# Minibinder variants against an Lrp/AsnC family regulator

The target is an Lrp/AsnC family transcriptional regulator from Flavobacteriaceae.

Target sequence: MERLDEYDLKILRILQKDSSMSTKKIASALNLTASPVYERIRKLEKEGYIKKYVALLNKKRINKPVTAICMVSLRYHNEGFIDKFDSQIRKLSEVQECYHMAGKVDFFLKINVSGLDEYHDFVRTKLSKIDNIGVLESYFVLKDIIDTTEFYF

Starting binder sequence: MRIRVFVNARVRVPATGIDESLRAEDIATFDRVTARWRRVDRQLQRILDYLLDAVDRGLTPGAIFILVIRYEFEN

In silico complex, binder last:
Amino acid sequence: MERLDEYDLKILRILQKDSSMSTKKIASALNLTASPVYERIRKLEKEGYIKKYVALLNKKRINKPVTAICMVSLRYHNEGFIDKFDSQIRKLSEVQECYHMAGKVDFFLKINVSGLDEYHDFVRTKLSKIDNIGVLESYFVLKDIIDTTEFYF
Amino acid sequence: MRIRVFVNARVRVPATGIDESLRAEDIATFDRVTARWRRVDRQLQRILDYLLDAVDRGLTPGAIFILVIRYEFEN
Repeated sequence: MERLDEYDLKILRILQKDSSMSTKKIASALNLTASPVYERIRKLEKEGYIKKYVALLNKKRINKPVTAICMVSLRYHNEGFIDKFDSQIRKLSEVQECYHMAGKVDFFLKINVSGLDEYHDFVRTKLSKIDNIGVLESYFVLKDIIDTTEFYF
Repeated sequence: MRIRVFVNARVRVPATGIDESLRAEDIATFDRVTARWRRVDRQLQRILDYLLDAVDRGLTPGAIFILVIRYEFEN
């Protein structure tokens, strides 16, 4: 409850928008000197509030403009079959997101490809090797209206 | 293993006069792609390109945008 103070939260809000901002600029925005800001950031990293720093890539510029959302329904829902899907899907680097769903479908997948031919090839040659898939239903993103990593707080 | 592919696609963009649809069923195997499936792939890609272009240009009044591909895996 008192683990993060108001300055910690302000730092997190800044960093989740732009983590390339220097400690000096963050400190200036918060009316602090650089040393206590640096120490707070190190604490946030050490305690796991900040998981990692990554660049976000422009999918069109790296020739992966087609975003497919794939809904997976397994054939059997007995002991161990879900865990087996989990272990198998983790091996497919093309899959950027996978969620186990509490609903009519079992898993959600998000995949970026250069075109439909690449997507079909991925389904035929890689997804098809995962045991227990019954149905895949694929939808394609027409517009990224909101696609953010930011939390509101 | 057999994969049955079902395609339901429709693009209608009144502003440009584009009106295309595709309903198709095909059976694919693990190691080959049929000539019919290649024709369907090309038509699907054209439909997707129309959808993406229409959205980018704001040509959405009265438009229909459907593209669903369903794969059924058989033993």

Nothing here is measured in a laboratory: every structure is a computer prediction, and each effect is judged from the predicted interface.

## Step 1

How does the starting binder, the first incumbent, respond to p.Leu48Glu/p.Leu67Arg?

Result: The variant underperforms heavily in silico. Binder Leu48, on the helix, normally rests against target Val66 and Leu116, and binder Leu67, on the third strand, against target Phe140. With both charged, no reliable binding mode is predicted, probably because burying charge in this nonpolar patch is costly.

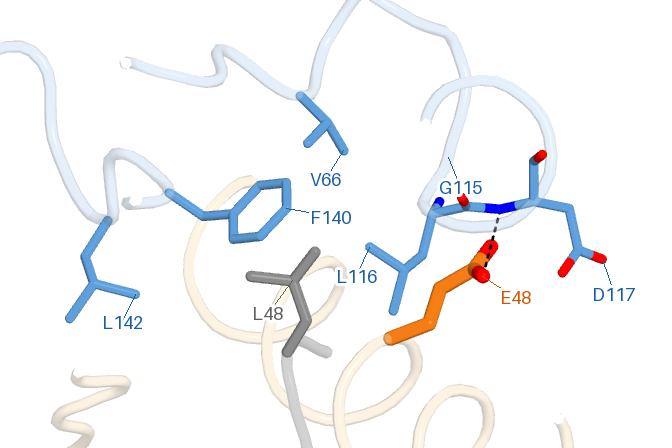
Binder p.Leu48Glu near target Val66, Leu116 and Phe140, with the old side chain gray, the new one orange and target residues blue. In every panel, a dashed line is a polar contact in that particular model; the discussion ignores those that don't recur across predictions.

## Step 2

What does p.Val33Trp/p.Gln45Phe do?

Result: In silico, it underperforms the incumbent by far. Binder loop residue 33 moves from target Arg124 to His120. On the binder helix, Phe45 cannot reproduce glutamine's hydrogen bond to the target Leu116 backbone and only grazes that residue. Either mutation could be responsible.

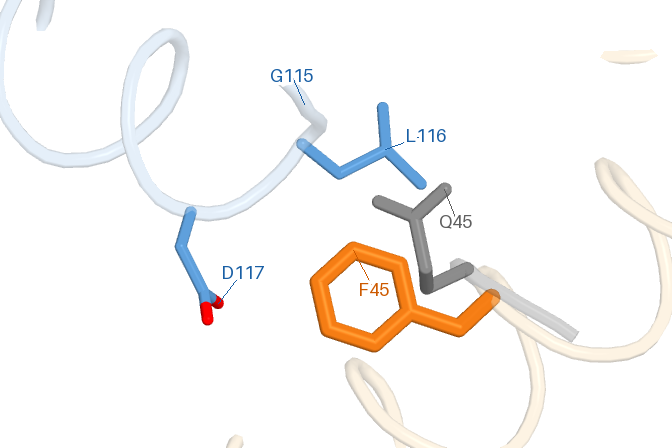
Binder p.Gln45Phe beside target Gly115, Leu116 and Asp117.

## Step 3

How does p.Leu67Asn fare alone?

Result: It underperforms severely in silico. Binder Leu67 lies against target Phe140, whereas the asparagine variant cannot be placed with confidence. The aromatic ring seems to need a hydrophobic partner.

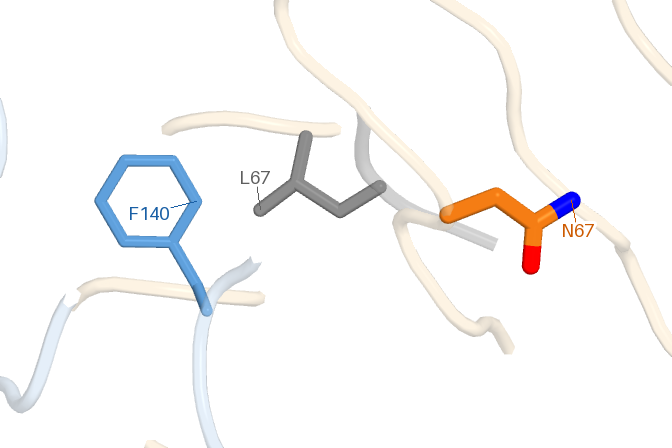
Binder p.Leu67Asn beside target Phe140.

## Step 4

What follows from p.Asp56Gln/p.Phe73Glu?

Result: The incumbent far outperforms this pair in silico. Binder Asp56, on the helix, only brushes target Lys60, but binder Phe73, on the third strand, nestles among target Ser128, Ile133, Gly134 and Leu136. The variant has no dependable predicted placement, and losing the ring is the likelier cause.

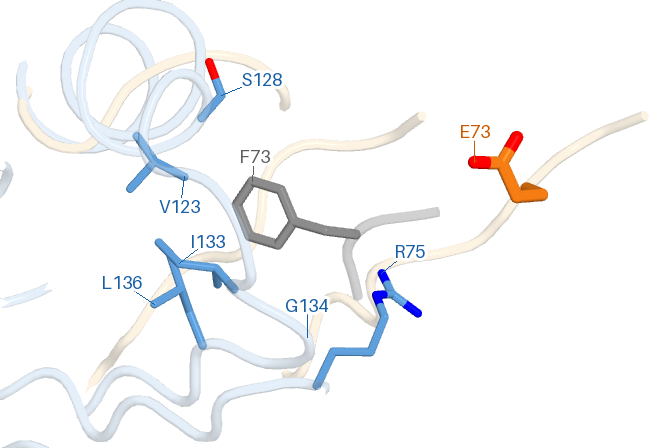
Binder p.Phe73Glu, overlaid on the earlier design's pose, near target Ser128, Ile133 and Leu136.

## Step 5

What happens with p.Leu51Ser?

Result: It outperforms the starting design in silico and becomes the incumbent. At this helix position, leucine and the smaller, polar serine both touch target Leu142, so the contacts do not explain the gain.

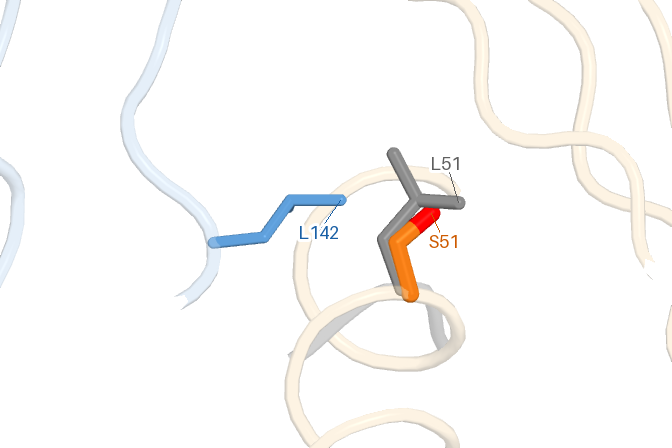
Binder p.Leu51Ser beside target Leu142.

## Step 6

How does p.Leu48Trp/p.Ser51Phe compare?

Result: It underperforms in silico by a wide margin. Both rings keep their positions' contacts and add target Phe140, with binder Phe51 also reaching target Val141. However, the binder loses the hydrogen bonds from Asp41 and Gln45, along with its Leu52 contact with target Leu142. The added bulk may unseat the helix.

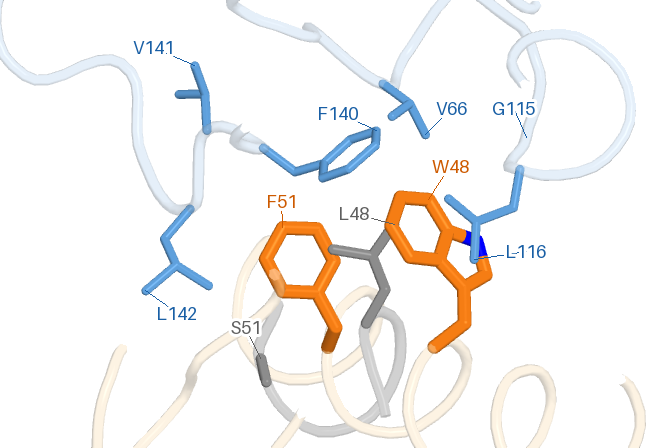
Binder p.Leu48Trp/p.Ser51Phe near target Val66, Leu116, Phe140 and Leu142.

## Step 7

What is the effect of p.Phe30Ala/p.Leu52Tyr/p.Val68Leu?

Result: It roughly ties in silico, so the incumbent stays. Binder loop residue 30 gains a backbone hydrogen bond to target Arg124, and binder Tyr52 touches target Val66 as well as Leu142. Binder strand residue 68 keeps target Tyr139 but loses Glu137. These changes may cancel, or each may matter little.

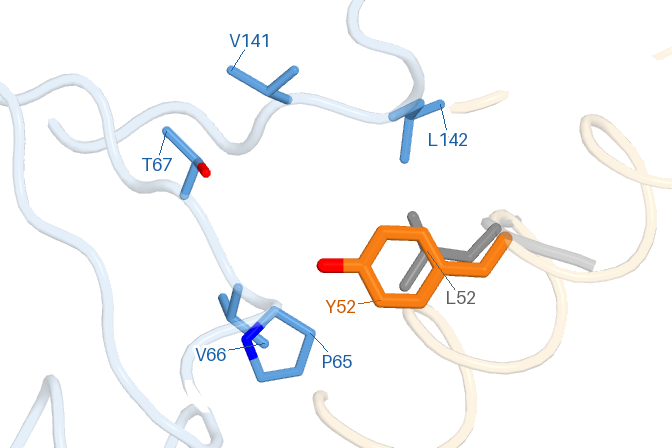
Binder p.Leu52Tyr near target Val66 and Leu142.

## Step 8

Where does p.Phe30Pro/p.Asp41Met rank?

Result: This pair outperforms the incumbent in silico and is carried forward. Binder Asp41, on the helix, hydrogen-bonds to target His120 but sits near the similarly charged Asp117. Methionine instead lies against target Leu116 and His120, plausibly relieving repulsion. Binder Pro30 gains a backbone hydrogen bond to target Arg124, which phenylalanine only skims. Neither mutation is tested alone.

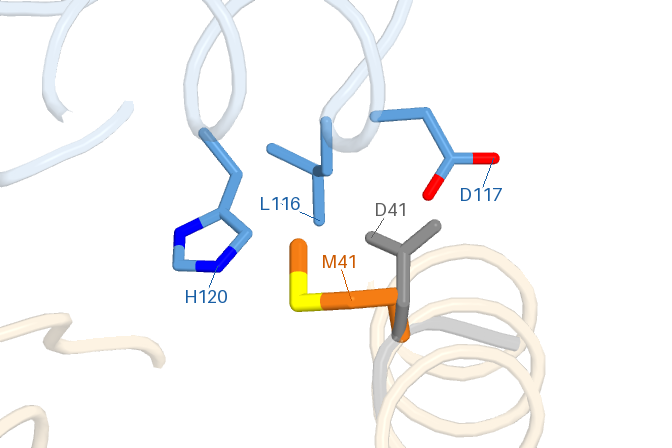
Binder p.Asp41Met near target Leu116, Asp117 and His120.

## Step 9

What does p.Leu44Ala change?

Result: Performance in silico is about level, and the mutation is not kept. The shortened helix side chain nearly loses target Leu116, while binder Arg38 gains salt bridges to target Asp117 and Asp121. The leucine contact appears dispensable or replaceable.

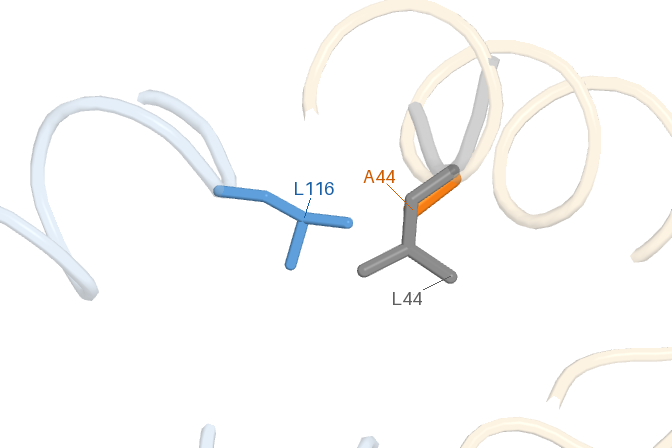
Binder p.Leu44Ala beside target Leu116.

## Step 10

How does the binder take p.Arg70Lys/p.Tyr71His/p.Asn75Trp?

Result: It underperforms in silico. On the binder's third strand, residue 70 loses its salt bridge to target Glu137, and residue 71 its hydrogen bond and packing with target His120. The terminal tryptophan engages target Arg75, Asp131 and the Ile133 backbone, apparently too little to compensate.

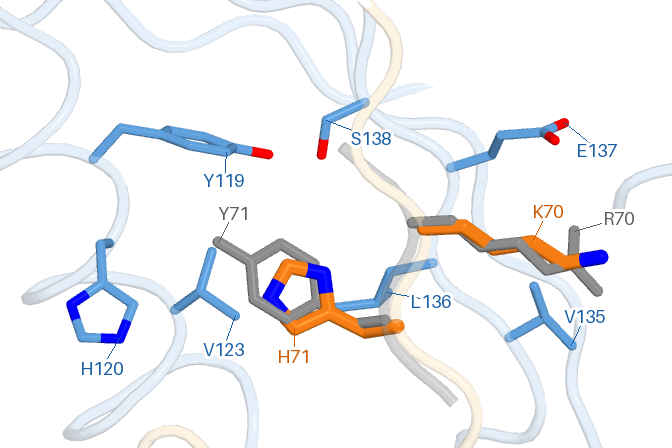
Binder p.Arg70Lys/p.Tyr71His near target His120, Val135, Leu136 and Glu137.

## Step 11

What comes of p.Arg32Lys?

Result: The variant about matches the incumbent in silico and is set aside. Both side chains at this loop position are positive and scarcely reach target Arg124, which suggests a peripheral role.

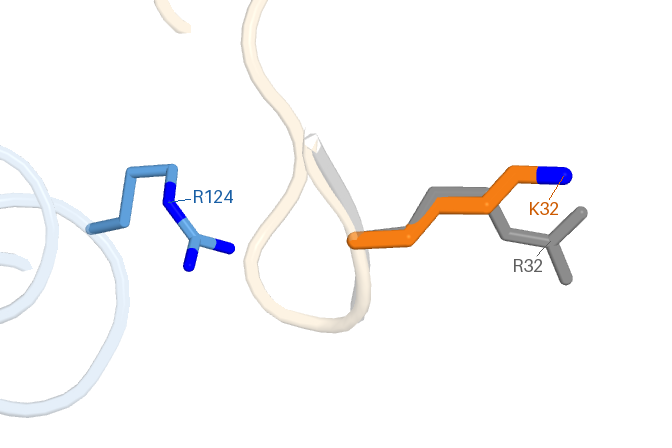
Binder p.Arg32Lys near target Arg124.

## Step 12

What does p.Phe73Glu do by itself?

Result: In silico, it underperforms sharply. Glutamate forms a salt bridge with target Arg75 but gives up phenylalanine's packing against target Ser128, Ile133, Gly134 and Leu136, plus the backbone hydrogen bond with Gly134. An ion pair seems a poor substitute for a hydrophobic anchor at the strand's end.

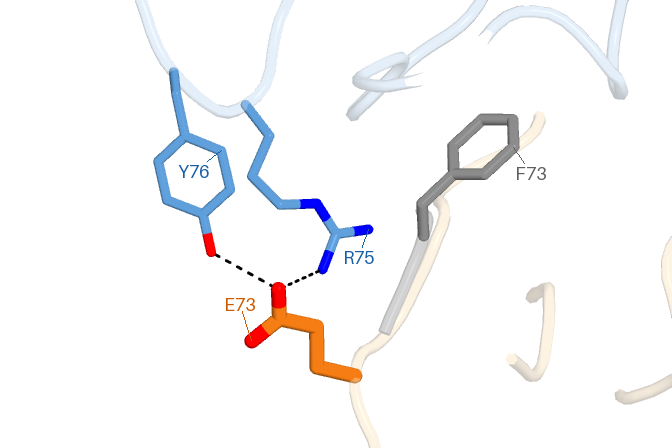
Binder p.Phe73Glu near target Arg75 and Tyr76, with the old binder overlaid on the new pose.

## Step 13

How does p.Phe73Leu/p.Glu74Arg/p.Asn75Phe perform?

Result: It comes out roughly even in silico, leaving the incumbent in place. Binder Leu73 retains target Ser128, Ile133 and Leu136 and the backbone bond with Gly134, suggesting that aromaticity is optional. Binder Arg74 finds no lasting partner, while the terminal phenylalanine leans on target Arg75.

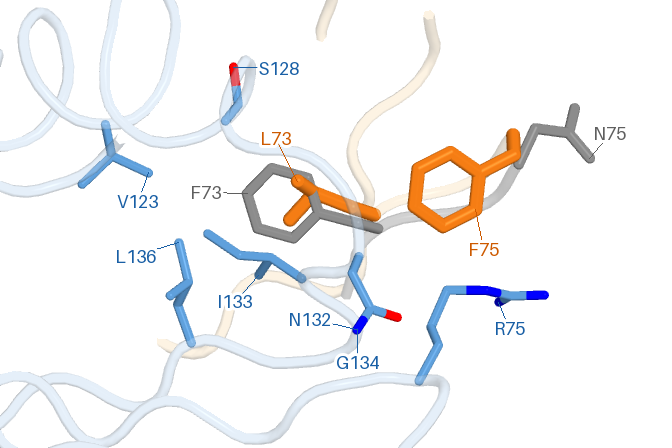
Binder p.Phe73Leu/p.Asn75Phe near target Arg75, Ser128, Ile133 and Leu136.

## Step 14

What about p.Gln45Tyr?

Result: The incumbent outperforms it in silico. Tyrosine rests against target Leu116 but lacks glutamine's hydrogen bond to that backbone, and binder Met41 shifts from target His120 to Asp117. Together with step 2, this suggests that a slender hydrogen-bonding side chain fits better than a ring.

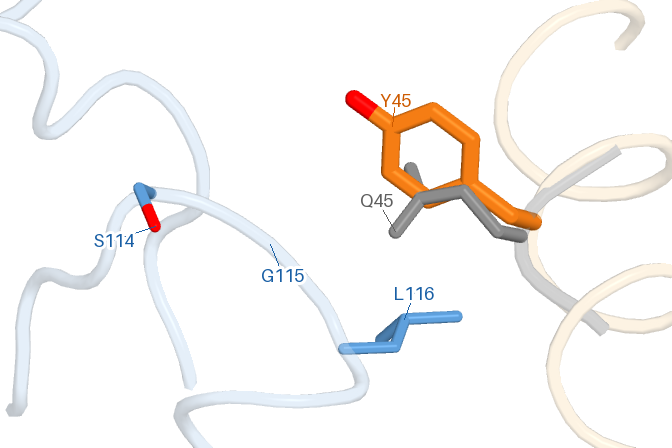
Binder p.Gln45Tyr near target Ser114, Gly115 and Leu116.

## Step 15

Where does p.Asp26Phe/p.Ala28Ser/p.Trp37Glu stand?

Result: It outperforms the incumbent in silico and replaces it. On the binder's second strand, Phe26 meets target His120 where aspartate has no stable contact, while Ser28 largely lets go of target Arg124. On the binder helix, Glu37 hydrogen-bonds to target His120 as tryptophan does, without the packing. The new ring may take over that job, but the mutations are not separated.

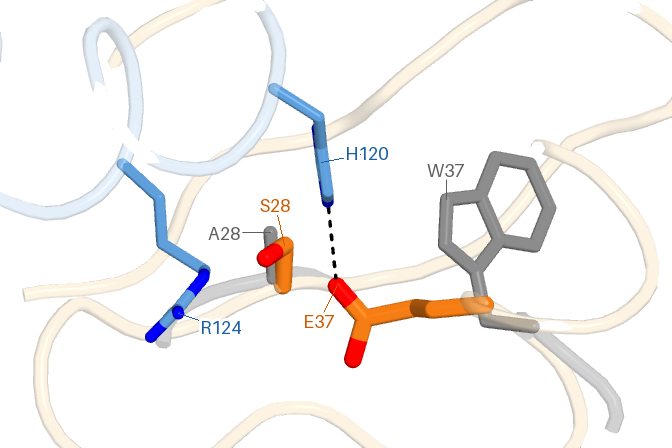
Binder p.Ala28Ser/p.Trp37Glu near target His120 and Arg124.

## Step 16

What does p.Leu44Met/p.Val55Gln/p.Phe65Leu bring?

Result: This combination underperforms in silico. Binder Met44 gains packing with target Leu116, and binder Leu65 still meets target Leu142. Binder helix residue 55 keeps target Lys143 but loses Leu142. Thinner hydrophobic cover on that leucine is one possible cause.

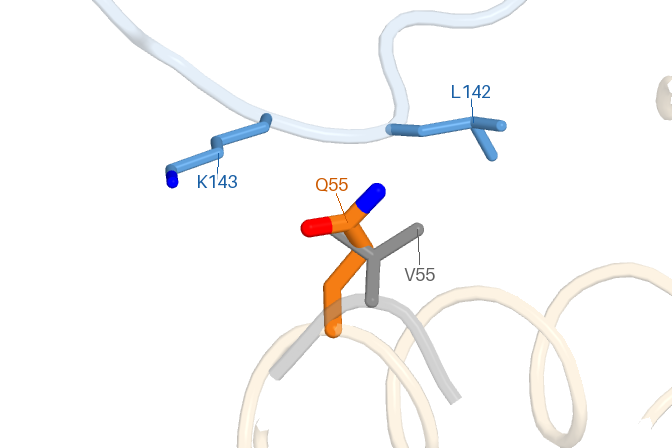
Binder p.Val55Gln beside target Leu142 and Lys143.

## Step 17

How does p.Glu37Asn/p.Leu67Val/p.Glu74Phe turn out?

Result: In silico, it underperforms the incumbent. Binder residue 37 loses its hydrogen bond to target His120, although binder Ser28 gains one. Binder Val67 still touches target Phe140, and binder residue 74 remains marginal. Backbone hydrogen bonds from binder Thr29 to target Arg124 and from binder Ile69 to target Ser138 also disappear, so the cause may be shared.

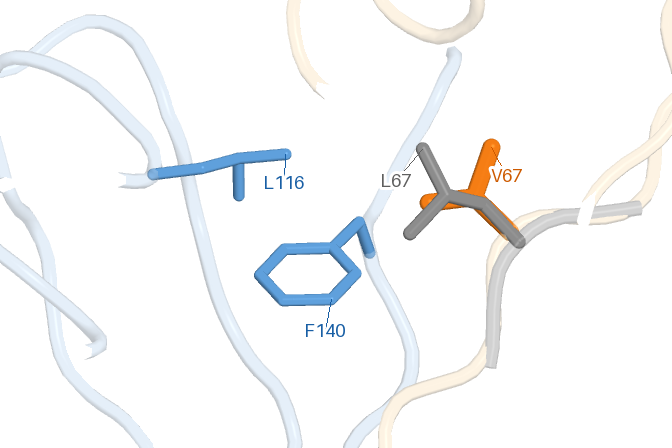
Binder p.Leu67Val near target Leu116 and Phe140.

## Which design ranks highest?

The step 15 design far outperforms the start in silico, with a confidently predicted interface. It carries p.Asp26Phe/p.Ala28Ser/p.Phe30Pro/p.Trp37Glu/p.Asp41Met/p.Leu51Ser.

Final binder sequence: MRIRVFVNARVRVPATGIDESLRAEFISTPDRVTARERRVMRQLQRILDYSLDAVDRGLTPGAIFILVIRYEFEN

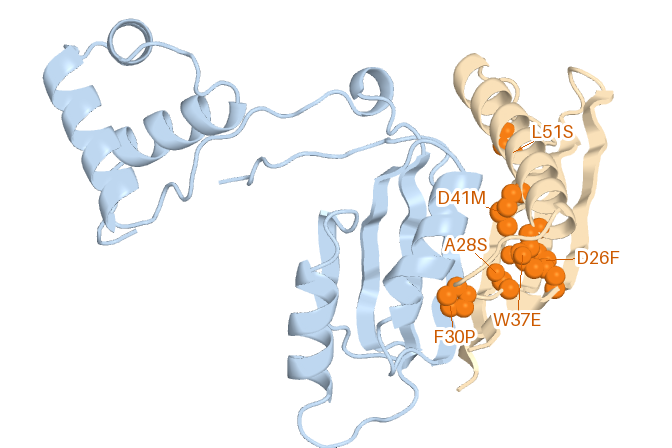
The final complex, with the target pale blue, the binder pale orange and side chains that differ from the start as orange spheres.

## What does this target want from a binder?

The predictions favor a binder strand whose residues 69, 71 and 73 pair with the backbone of target Ser138, Leu136 and Gly134. Hydrophobic side chains anchor it: leucine at binder position 67 against target Phe140, and phenylalanine, or perhaps leucine, at 73. Binder Arg70 and Tyr71 appear worth keeping for their polar links to target Glu137 and His120.

On the binder helix, the predictions favor Gln45 for its hydrogen bond and a small serine at 51. Evidence from combined mutations also supports moderately sized nonpolar residues at binder positions 41, 48 and 55, facing target Val66, Leu116 and Leu142. Target His120 seems well served by a ring at binder position 26 and a hydrogen-bond partner at 37.

The clearest things to avoid in the binder are a polar residue at 67, negative charge at 73 and a ring at 45. Paired bulky rings at 48 and 51 also fare badly, and an acid at 41, beside target Asp117, looks unfavorable. Extra contacts alone do not guarantee better predicted binding.